Student: The target is peptidyl-tRNA hydrolase: MDYKQVILVREDLKLTRGKMSAQASHASVGAVLKSHKDDIKKWQDCGMKKVVLKVKDLAELYSYKQKAEDAGLVCMLIIDAGHTHLEPNTVTCLGIGPDKVEKIDKVTGGLPLVN

The starting nanobody, numbered sequentially rather than by an antibody scheme, is: EVQLVESGGGVVQPGGSLRLSCAASGFTFSKHLMYWYRQAAGIERELIASISTNGEAAYVDSVKGRFTISRDNSENTMYLQMNSLRAEDTGLYYCASEEVSGRVVVTGRDDYWGQGTLVTVSS

Backbone model:
């Protein structure tokens, strides 16, 4: 059974590479720390696969958060504390999983990769 | 004791308006992401509007342009102004909240819920 983690990032924020990397890292770690140890172990055995996908805006981010939660997936929403060019306390990204690829793909399989 | 209490529901004709309120107590309101959900008979709850701690609002397409979410942190109250109401807007409307600590949401999305207020749109 293959496992992965997905991170959704807001395209409308136009995050720089460094900022996106830091926010995605927060989302990945936060979601893992909230996950059951069995799912973490299985994900580690699959090489800690991660996919970073983009959503159009905050509304789409929340839509996927609801869909992921309804599917029983672990979710971690990340807020930027405002030590950057963004407005303080901006919601930037969402970590989903780790969980079974099939389960995650039912929710996020249609979203585009970040370039 | 945490409480979220919705009010302002009622019966209205298509094209009409209603303003819903969500009064919060028992937690630091300004540290919470706030949400409106609706539930029509026989289907699952739908997130329809959200407002972040910094006031950024988001809406699902079906209500965008017709509904406006707002918050008053001094009154510990969130609002939903609903204009141009349609029959498909009929349902129970719930408010919900999630606590923010630092840069993460500390509690799950559905940790705090109200009991709901009924909106009926009928000719």
């Amino acid at each position: 059974m293959d496992y992965k983690q997905v991170i959704l990032v807001r395209e409308d924020l136009k995050l720089t590479r460094g900022k996106m990397s830091a926010q995605a890292s927060h989302a990945s770690v936060g979601a893992v720390l909230k996950s059951h140890k069995d799912d973490i172990k299985k994900w580690q055995d699959c090489g800690m696969k991660k996919v970073v996908l983009k959503v159009k805006d905050l509304a789409e981010l929340y839509s996927y958060k609801q869909k992921a939660e309804d599917a029983g997936l672990v979710c971690m929403l990340i807020i930027d504390a405002g030590h950057t060019h963004l407005e303080p306390n901006t919601v930037t990204c969402l970590g989903i999983g780790p969980d079974k690829v099939e389960k995650i793909d039912k929710v996020t399989g249609g979203l585009p990769l970040v370039n | 004791e945490v409480q979220l209490v919705e009010s302002g529901g009622g019966v209205v004709q298509p094209g009409g308006s209603l303003r819903l309120s969500c009064a919060a107590s028992g937690f630091t309101f300004s540290k919470h992401l706030m949400y409106w959900y609706r539930q029509a008979a026989g289907i699952e709850r739908e997130l329809i509007a959200s407002i972040s701690t910094n006031g950024e609002a988001a809406y699902v397409d079906s209500v965008k342009g017709r509904f406006t979410i707002s918050r008053d942190n001094s009154e510990n109250t969130m609002y939903l102004q609903m204009n141009s109401l349609r029959a498909e807007d009929t349902g129970l409307y719930y408010c919900a909240s999630e606590e923010v600590s630092g840069r993460v949401v500390v509690t799950g999305r559905d940790d705090y819920w109200g009991q709901g207020t009924l909106v009926t749109v009928s000719s």

Tutor: All structures and binding effects here are computed, not measured.

Student: What is the verdict on N54->W/R103->N/V105->H: tighter, looser or the same?

Tutor: Much looser, by prediction. In the parent, N54 hydrogen-bonds to the backbone of target P88 and N89, R103 forms a salt bridge with target D80, and V105 lies against target L77. The variant cannot be placed reliably, so no single mutation can be blamed.

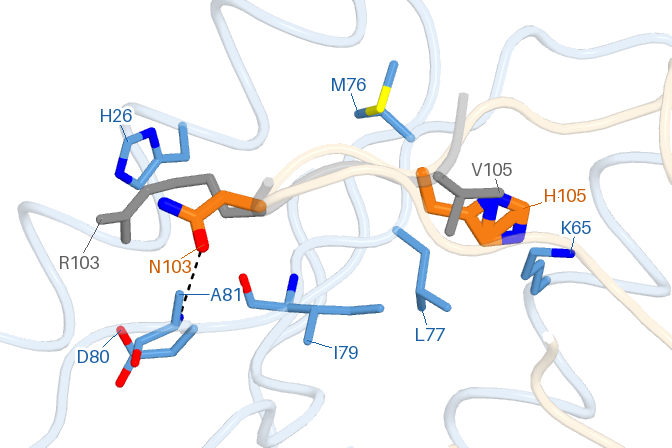
R103->N and V105->H near target H26, L77 and D80, with old side chains gray, new ones orange and target residues blue. These views use one predicted model apiece and draw its polar contacts as dashes; a bond that most other predictions lack is treated as absent in the text.

Student: How does E98->N/R103->G/T107->V bind compared with the parent?

Tutor: It is predicted to bind more weakly. Binder position 98 trades its salt bridge with target K65 for a hydrogen bond. G103 keeps the backbone bond to target I79 but loses target H26 and D80. New packing, including V107 against target K65, apparently fails to compensate.

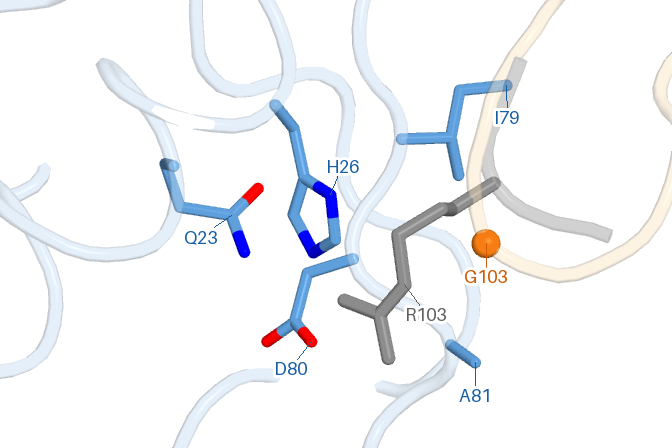
R103->G beside target H26, I79 and D80.

Student: Should I expect E98->H alone to boost binding?

Tutor: No, expect a decline. Histidine only grazes target K65 and L77. Although the parent's E98 sits near the like-charged target E69, its salt bridge to K65 seems worth more than that repulsion costs.

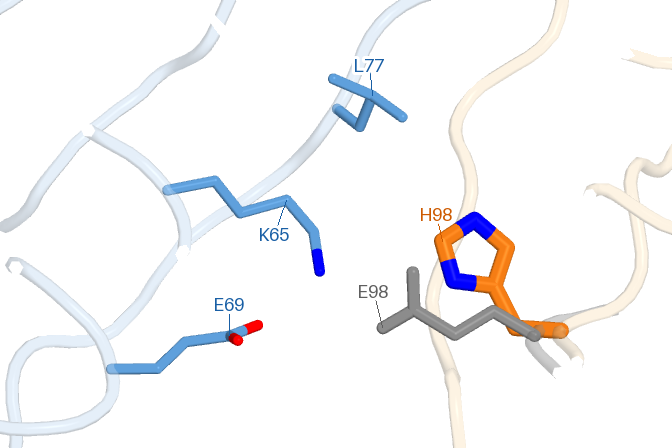
E98->H near target K65, E69 and L77.

Student: Is R103->G/V105->I/R109->E tighter, looser or unchanged?

Tutor: Far looser in the prediction. These CDR3 mutations remove the arginine that pairs with target D80, enlarge the valine against target L77, and reverse a charge that has no steady partner. Without a dependable structure, the cause stays open.

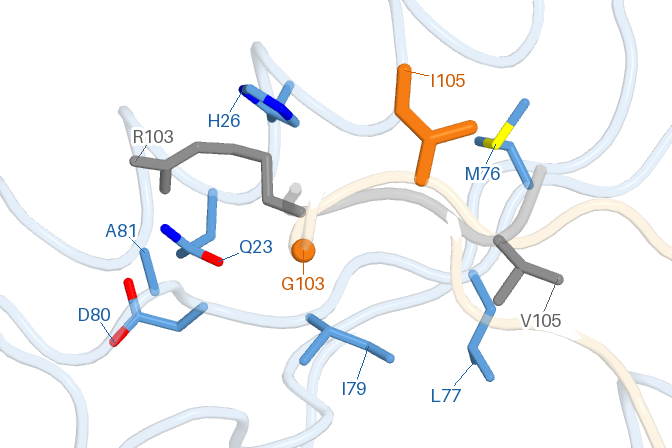
R103->G and V105->I near target L77, I79 and D80.

Student: How does T53->Y/V105->F compare with the parent?

Tutor: Its modelled binding is weaker. Y53 in CDR2 gains contact with target I79 and N89, and F105 reaches target M76 and I78. However, CDR3's backbone bonds from 103 to target I79 and from 105 to target L77 disappear, which may outweigh the added packing.

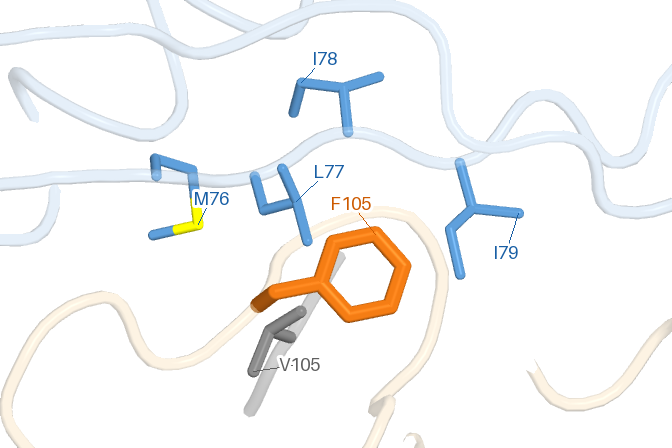
V105->F among target M76, L77, I78 and I79.

Student: Is D111->R likely to help binding?

Tutor: Yes, a boost is predicted, and this becomes the parent. D111 in CDR3 has no steady contact, whereas the longer, positive arginine forms a salt bridge with target E69, despite the nearby target K65. Framework Y37 also gains a hydrogen bond to target Q66.

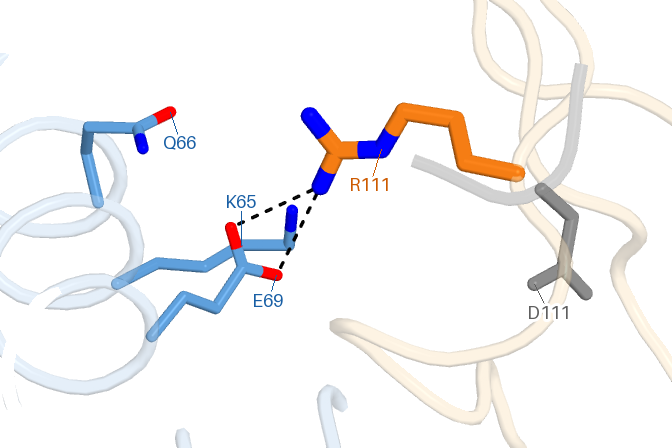
D111->R near target K65, Q66 and E69.

Student: What is your verdict on R103->G/V105->Y/T107->Y?

Tutor: Tighter, as computed, and all three carry forward. Y105 hydrogen-bonds to target H26 and rests against M76 and I78, while Y107 gives up threonine's bonds to target E69 and C75 to cover target K34 and M76. G103 makes little contact. The backbone bond to target L77 now comes from V106 instead of 105, suggesting that the loop slides to seat its rings on nonpolar surface. No mutation earns the credit alone.

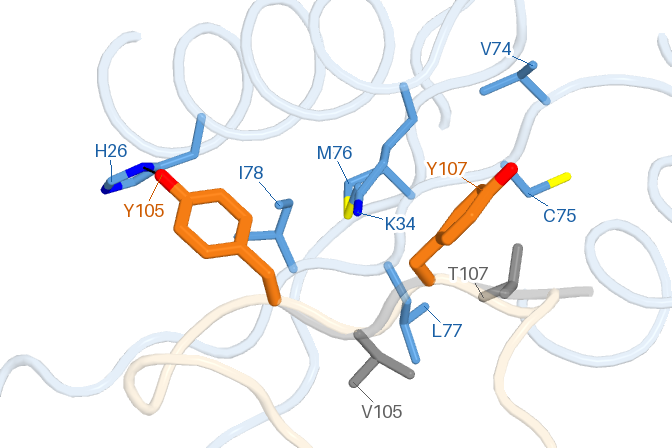
V105->Y and T107->Y near target H26, K34, M76 and I78.

Student: How does T53->F/V106->L fare against this parent?

Tutor: It is predicted to bind far more weakly. F53 meets target I79 and N89, but L106 bonds to the backbone of target I79 instead of L77. Y105 loses its hydrogen bond to target H26, and Y107 leaves target K34. The added bulk may push the loop out of alignment.

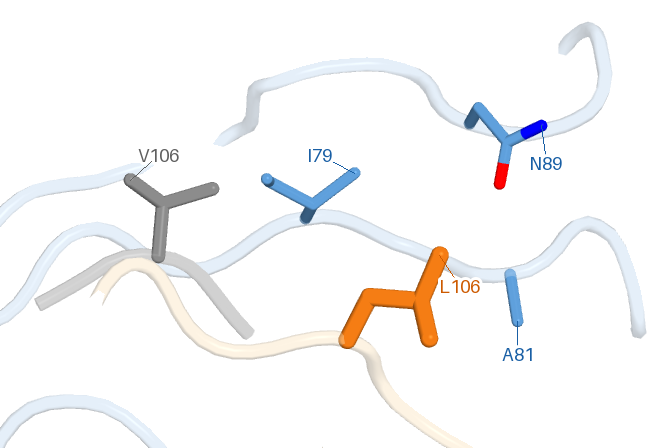
V106->L near target I79, A81 and N89, with the old binder laid onto the new pose.

Student: Should I expect a boost from G103->A/Y105->W?

Tutor: No, a decline is predicted. A103 only brushes target I79. W105 reaches target G30 and L33 and retains M76 and I78, but its hydrogen bond goes to the backbone of target H26. The larger ring may fit less well, or the loop may need glycine's flexibility.

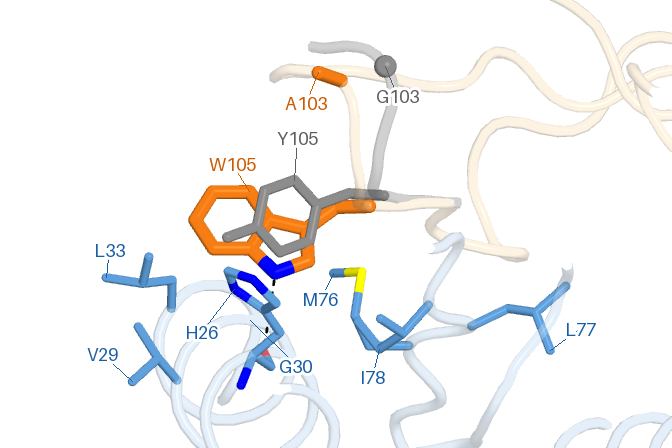
G103->A and Y105->W with target H26, G30, L33 and M76.

Student: Tighter, looser or the same for S50->Y/Y59->N?

Tutor: Much looser, by prediction. In CDR2, Y50 adds hydrogen bonds to the backbone of target L58 and A59, while N59 has no steady partner. Binder A58 loses its packing against target L58 and Y62, so the tyrosine may wedge apart surfaces that small residues let meet.

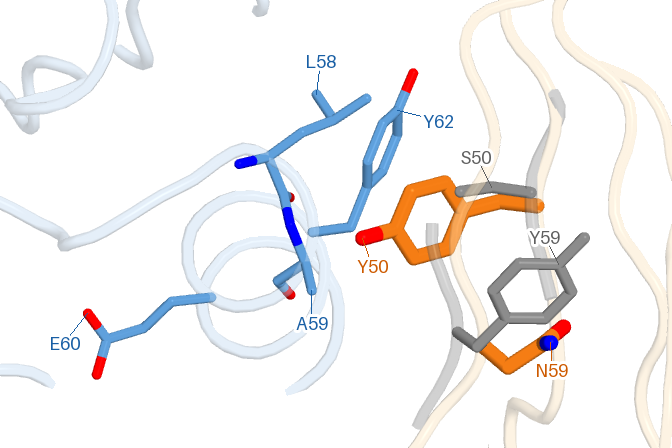
S50->Y and Y59->N beside target L58, A59 and Y62.

Student: Describe how Y35->M/Y105->D/R109->K binds relative to the parent.

Tutor: Far more weakly, the prediction says, with no trustworthy arrangement. It removes CDR1's ring against target Y62 and puts a charge where Y105 covers target M76 and I78. Either could be costly, whereas R109 only skims target G72.

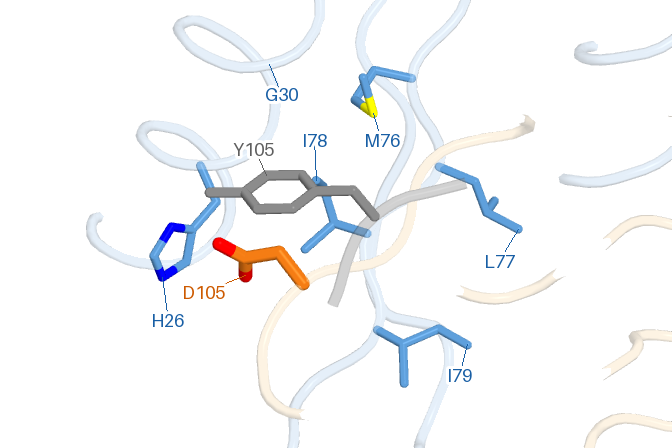
Y105->D near target H26, M76 and I78.

Student: Would T53->Q/N54->Y boost binding?

Tutor: No, expect a steep decline. The parent's T53 hardly engages the target, but N54 offers a compact amide to the backbone of target P88 and N89. Tyrosine probably cannot reproduce that geometry, though there is no reliable structure to confirm it.

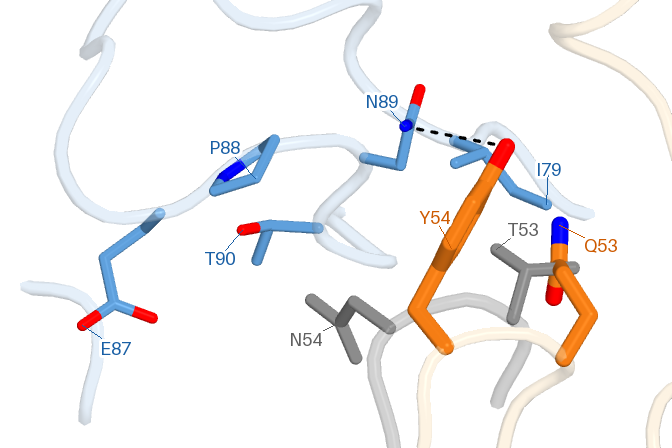
T53->Q and N54->Y beside target P88 and N89.

Student: And the verdict on N54->T/A57->I?

Tutor: Predicted to be far looser, again without a settled placement. Threonine is polar but shorter and branched, so it may miss the backbone of target P88 and N89. Added bulk at binder position 57, near target L58, could also contribute.

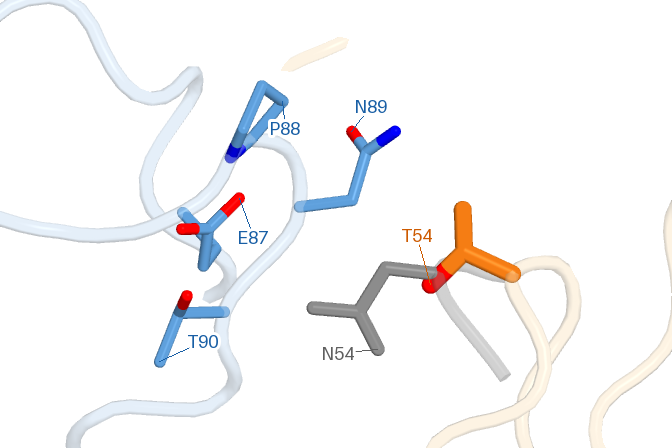
N54->T near target E87, P88, N89 and T90.

Student: How does G103->R compare with the parent?

Tutor: Its computed binding is much weaker. The restored arginine only grazes target I79 and does not recover its original salt bridge with target D80. The contacts don't explain so large a drop; perhaps the rearranged loop needs a backbone shape that favors glycine.

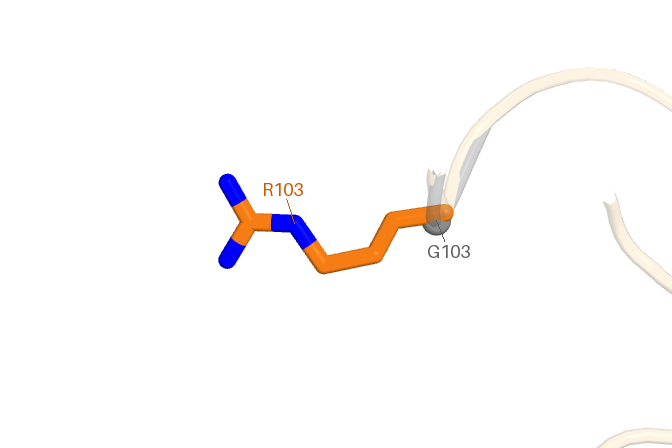
G103->R, with no target residue close enough to be drawn.

Student: Should S101->G/Y107->V improve binding?

Tutor: No, expect a large decline. Binder position 101 has no steady contact either way, but V107 loses the tyrosine's hold on target K34 and M76. Y105 also loses its hydrogen bond to target H26 and its contact with I78, so the two tyrosines may support each other.

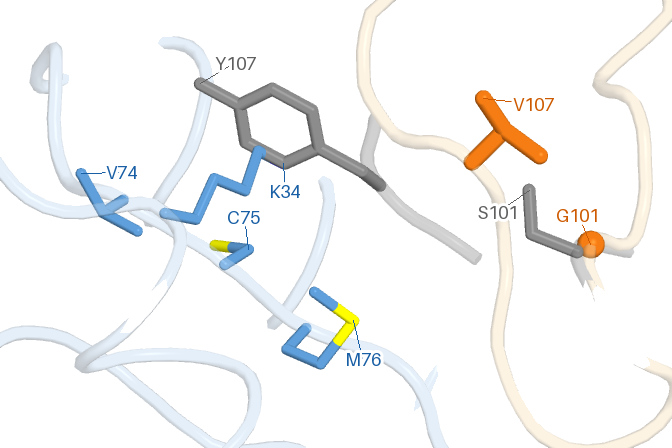
S101->G and Y107->V with target K34 and M76.

Student: Is S52->G/E99->P tighter, looser or the same?

Tutor: Tighter in the prediction, and both mutations join the parent. Neither G52 in CDR2 nor P99 in CDR3 steadily touches the target. Yet V104 gains packing against target H26, Y105 against target G30, and V106 against target I79. The effect looks indirect: proline may stiffen the loop, or glycine may make room.

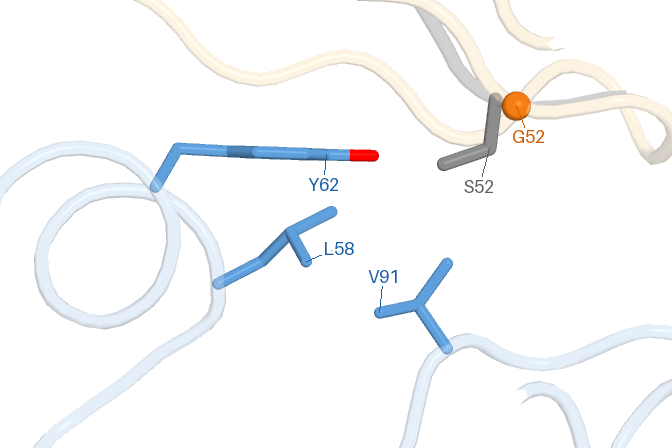
S52->G near target L58, Y62 and V91.

Student: How does L33->P/N54->K/E56->W bind by comparison?

Tutor: Far more weakly, as modelled. It replaces binder L33 against target I79, N54 at the target's P88 loop, and E56, which forms a salt bridge with target R10. No credible complex emerges, so these possible costs cannot be separated.

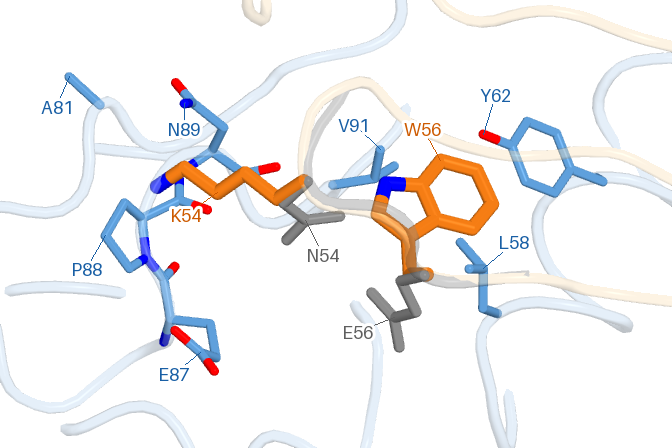
N54->K and E56->W near target L58, P88 and N89, with the variant laid onto the earlier design's pose.

Student: Should I expect a gain from Y35->L/E98->Q/V106->F?

Tutor: No, expect a sharp decline. Leucine removes the ring against target Y62, glutamine removes the charge paired with target K65, and phenylalanine may crowd the backbone pairing at target L77. These are inferences from the parent, since the variant's placement is uncertain.

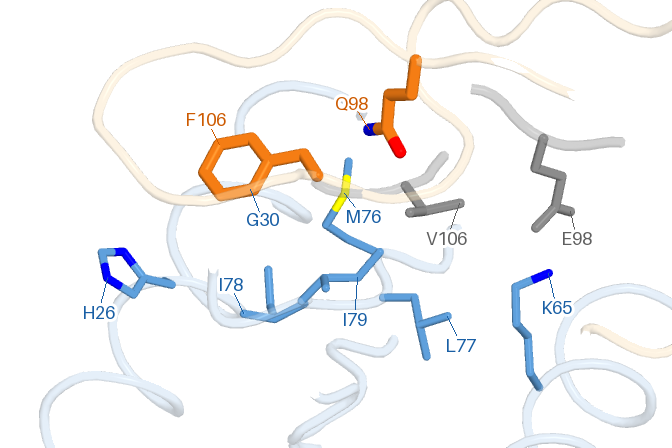
V106->F and E98->Q near target K65, L77 and I79.

Student: What is the verdict on L33->N/V106->I?

Tutor: Much looser, by prediction, with no dependable structure. In the parent, binder L33 and V106 both lean on target I79. A polar asparagine would suit that surface poorly, and even isoleucine's extra carbon might disturb the fit.

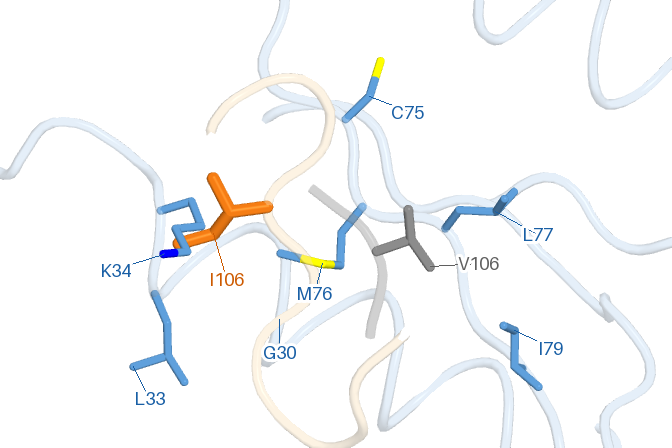
V106->I near target M76, L77 and I79, with the variant laid onto the earlier design's pose.

Student: Which design is best overall?

Tutor: The one carrying S52->G/E99->P/R103->G/V105->Y/T107->Y/D111->R. It is predicted to bind far better than the start, with a confidently modelled interface: EVQLVESGGGVVQPGGSLRLSCAASGFTFSKHLMYWYRQAAGIERELIASIGTNGEAAYVDSVKGRFTISRDNSENTMYLQMNSLRAEDTGLYYCASEPVSGGVYVYGRDRYWGQGTLVTVSS

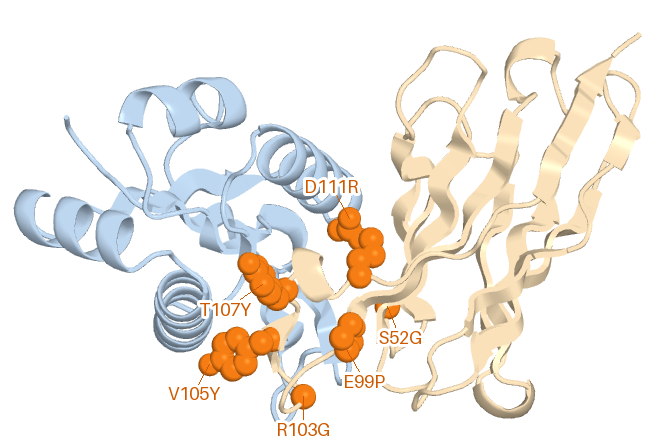
The final complex, with the target pale blue, the binder pale orange and side chains that differ from the start as orange spheres.

Student: So what does this target want from a binder?

Tutor: The predictions favor a CDR3 that pairs its backbone with the target's strand, V104 with target I79 and V106 with target L77. Tyrosines at 105 and 107 cover the surface around target M76, with Y105 also bonding to target H26. Glycine suits 103 in this loop, and G52 with P99 helps as a pair.

Around that core, they favor complementary charges: binder E56 for target R10, E98 for target K65, and R111 for target E69. The best design also keeps nonpolar L33 against target I79, aromatic Y35 against target Y62, and N54's amide at the backbone of target P88 and N89.

They argue against extra bulk at binder positions 50 and 106, replacing N54, and giving up either CDR3 contact tyrosine, though those warnings come from combined mutations. New contacts tend not to pay when existing packing or backbone bonds are lost without a good replacement.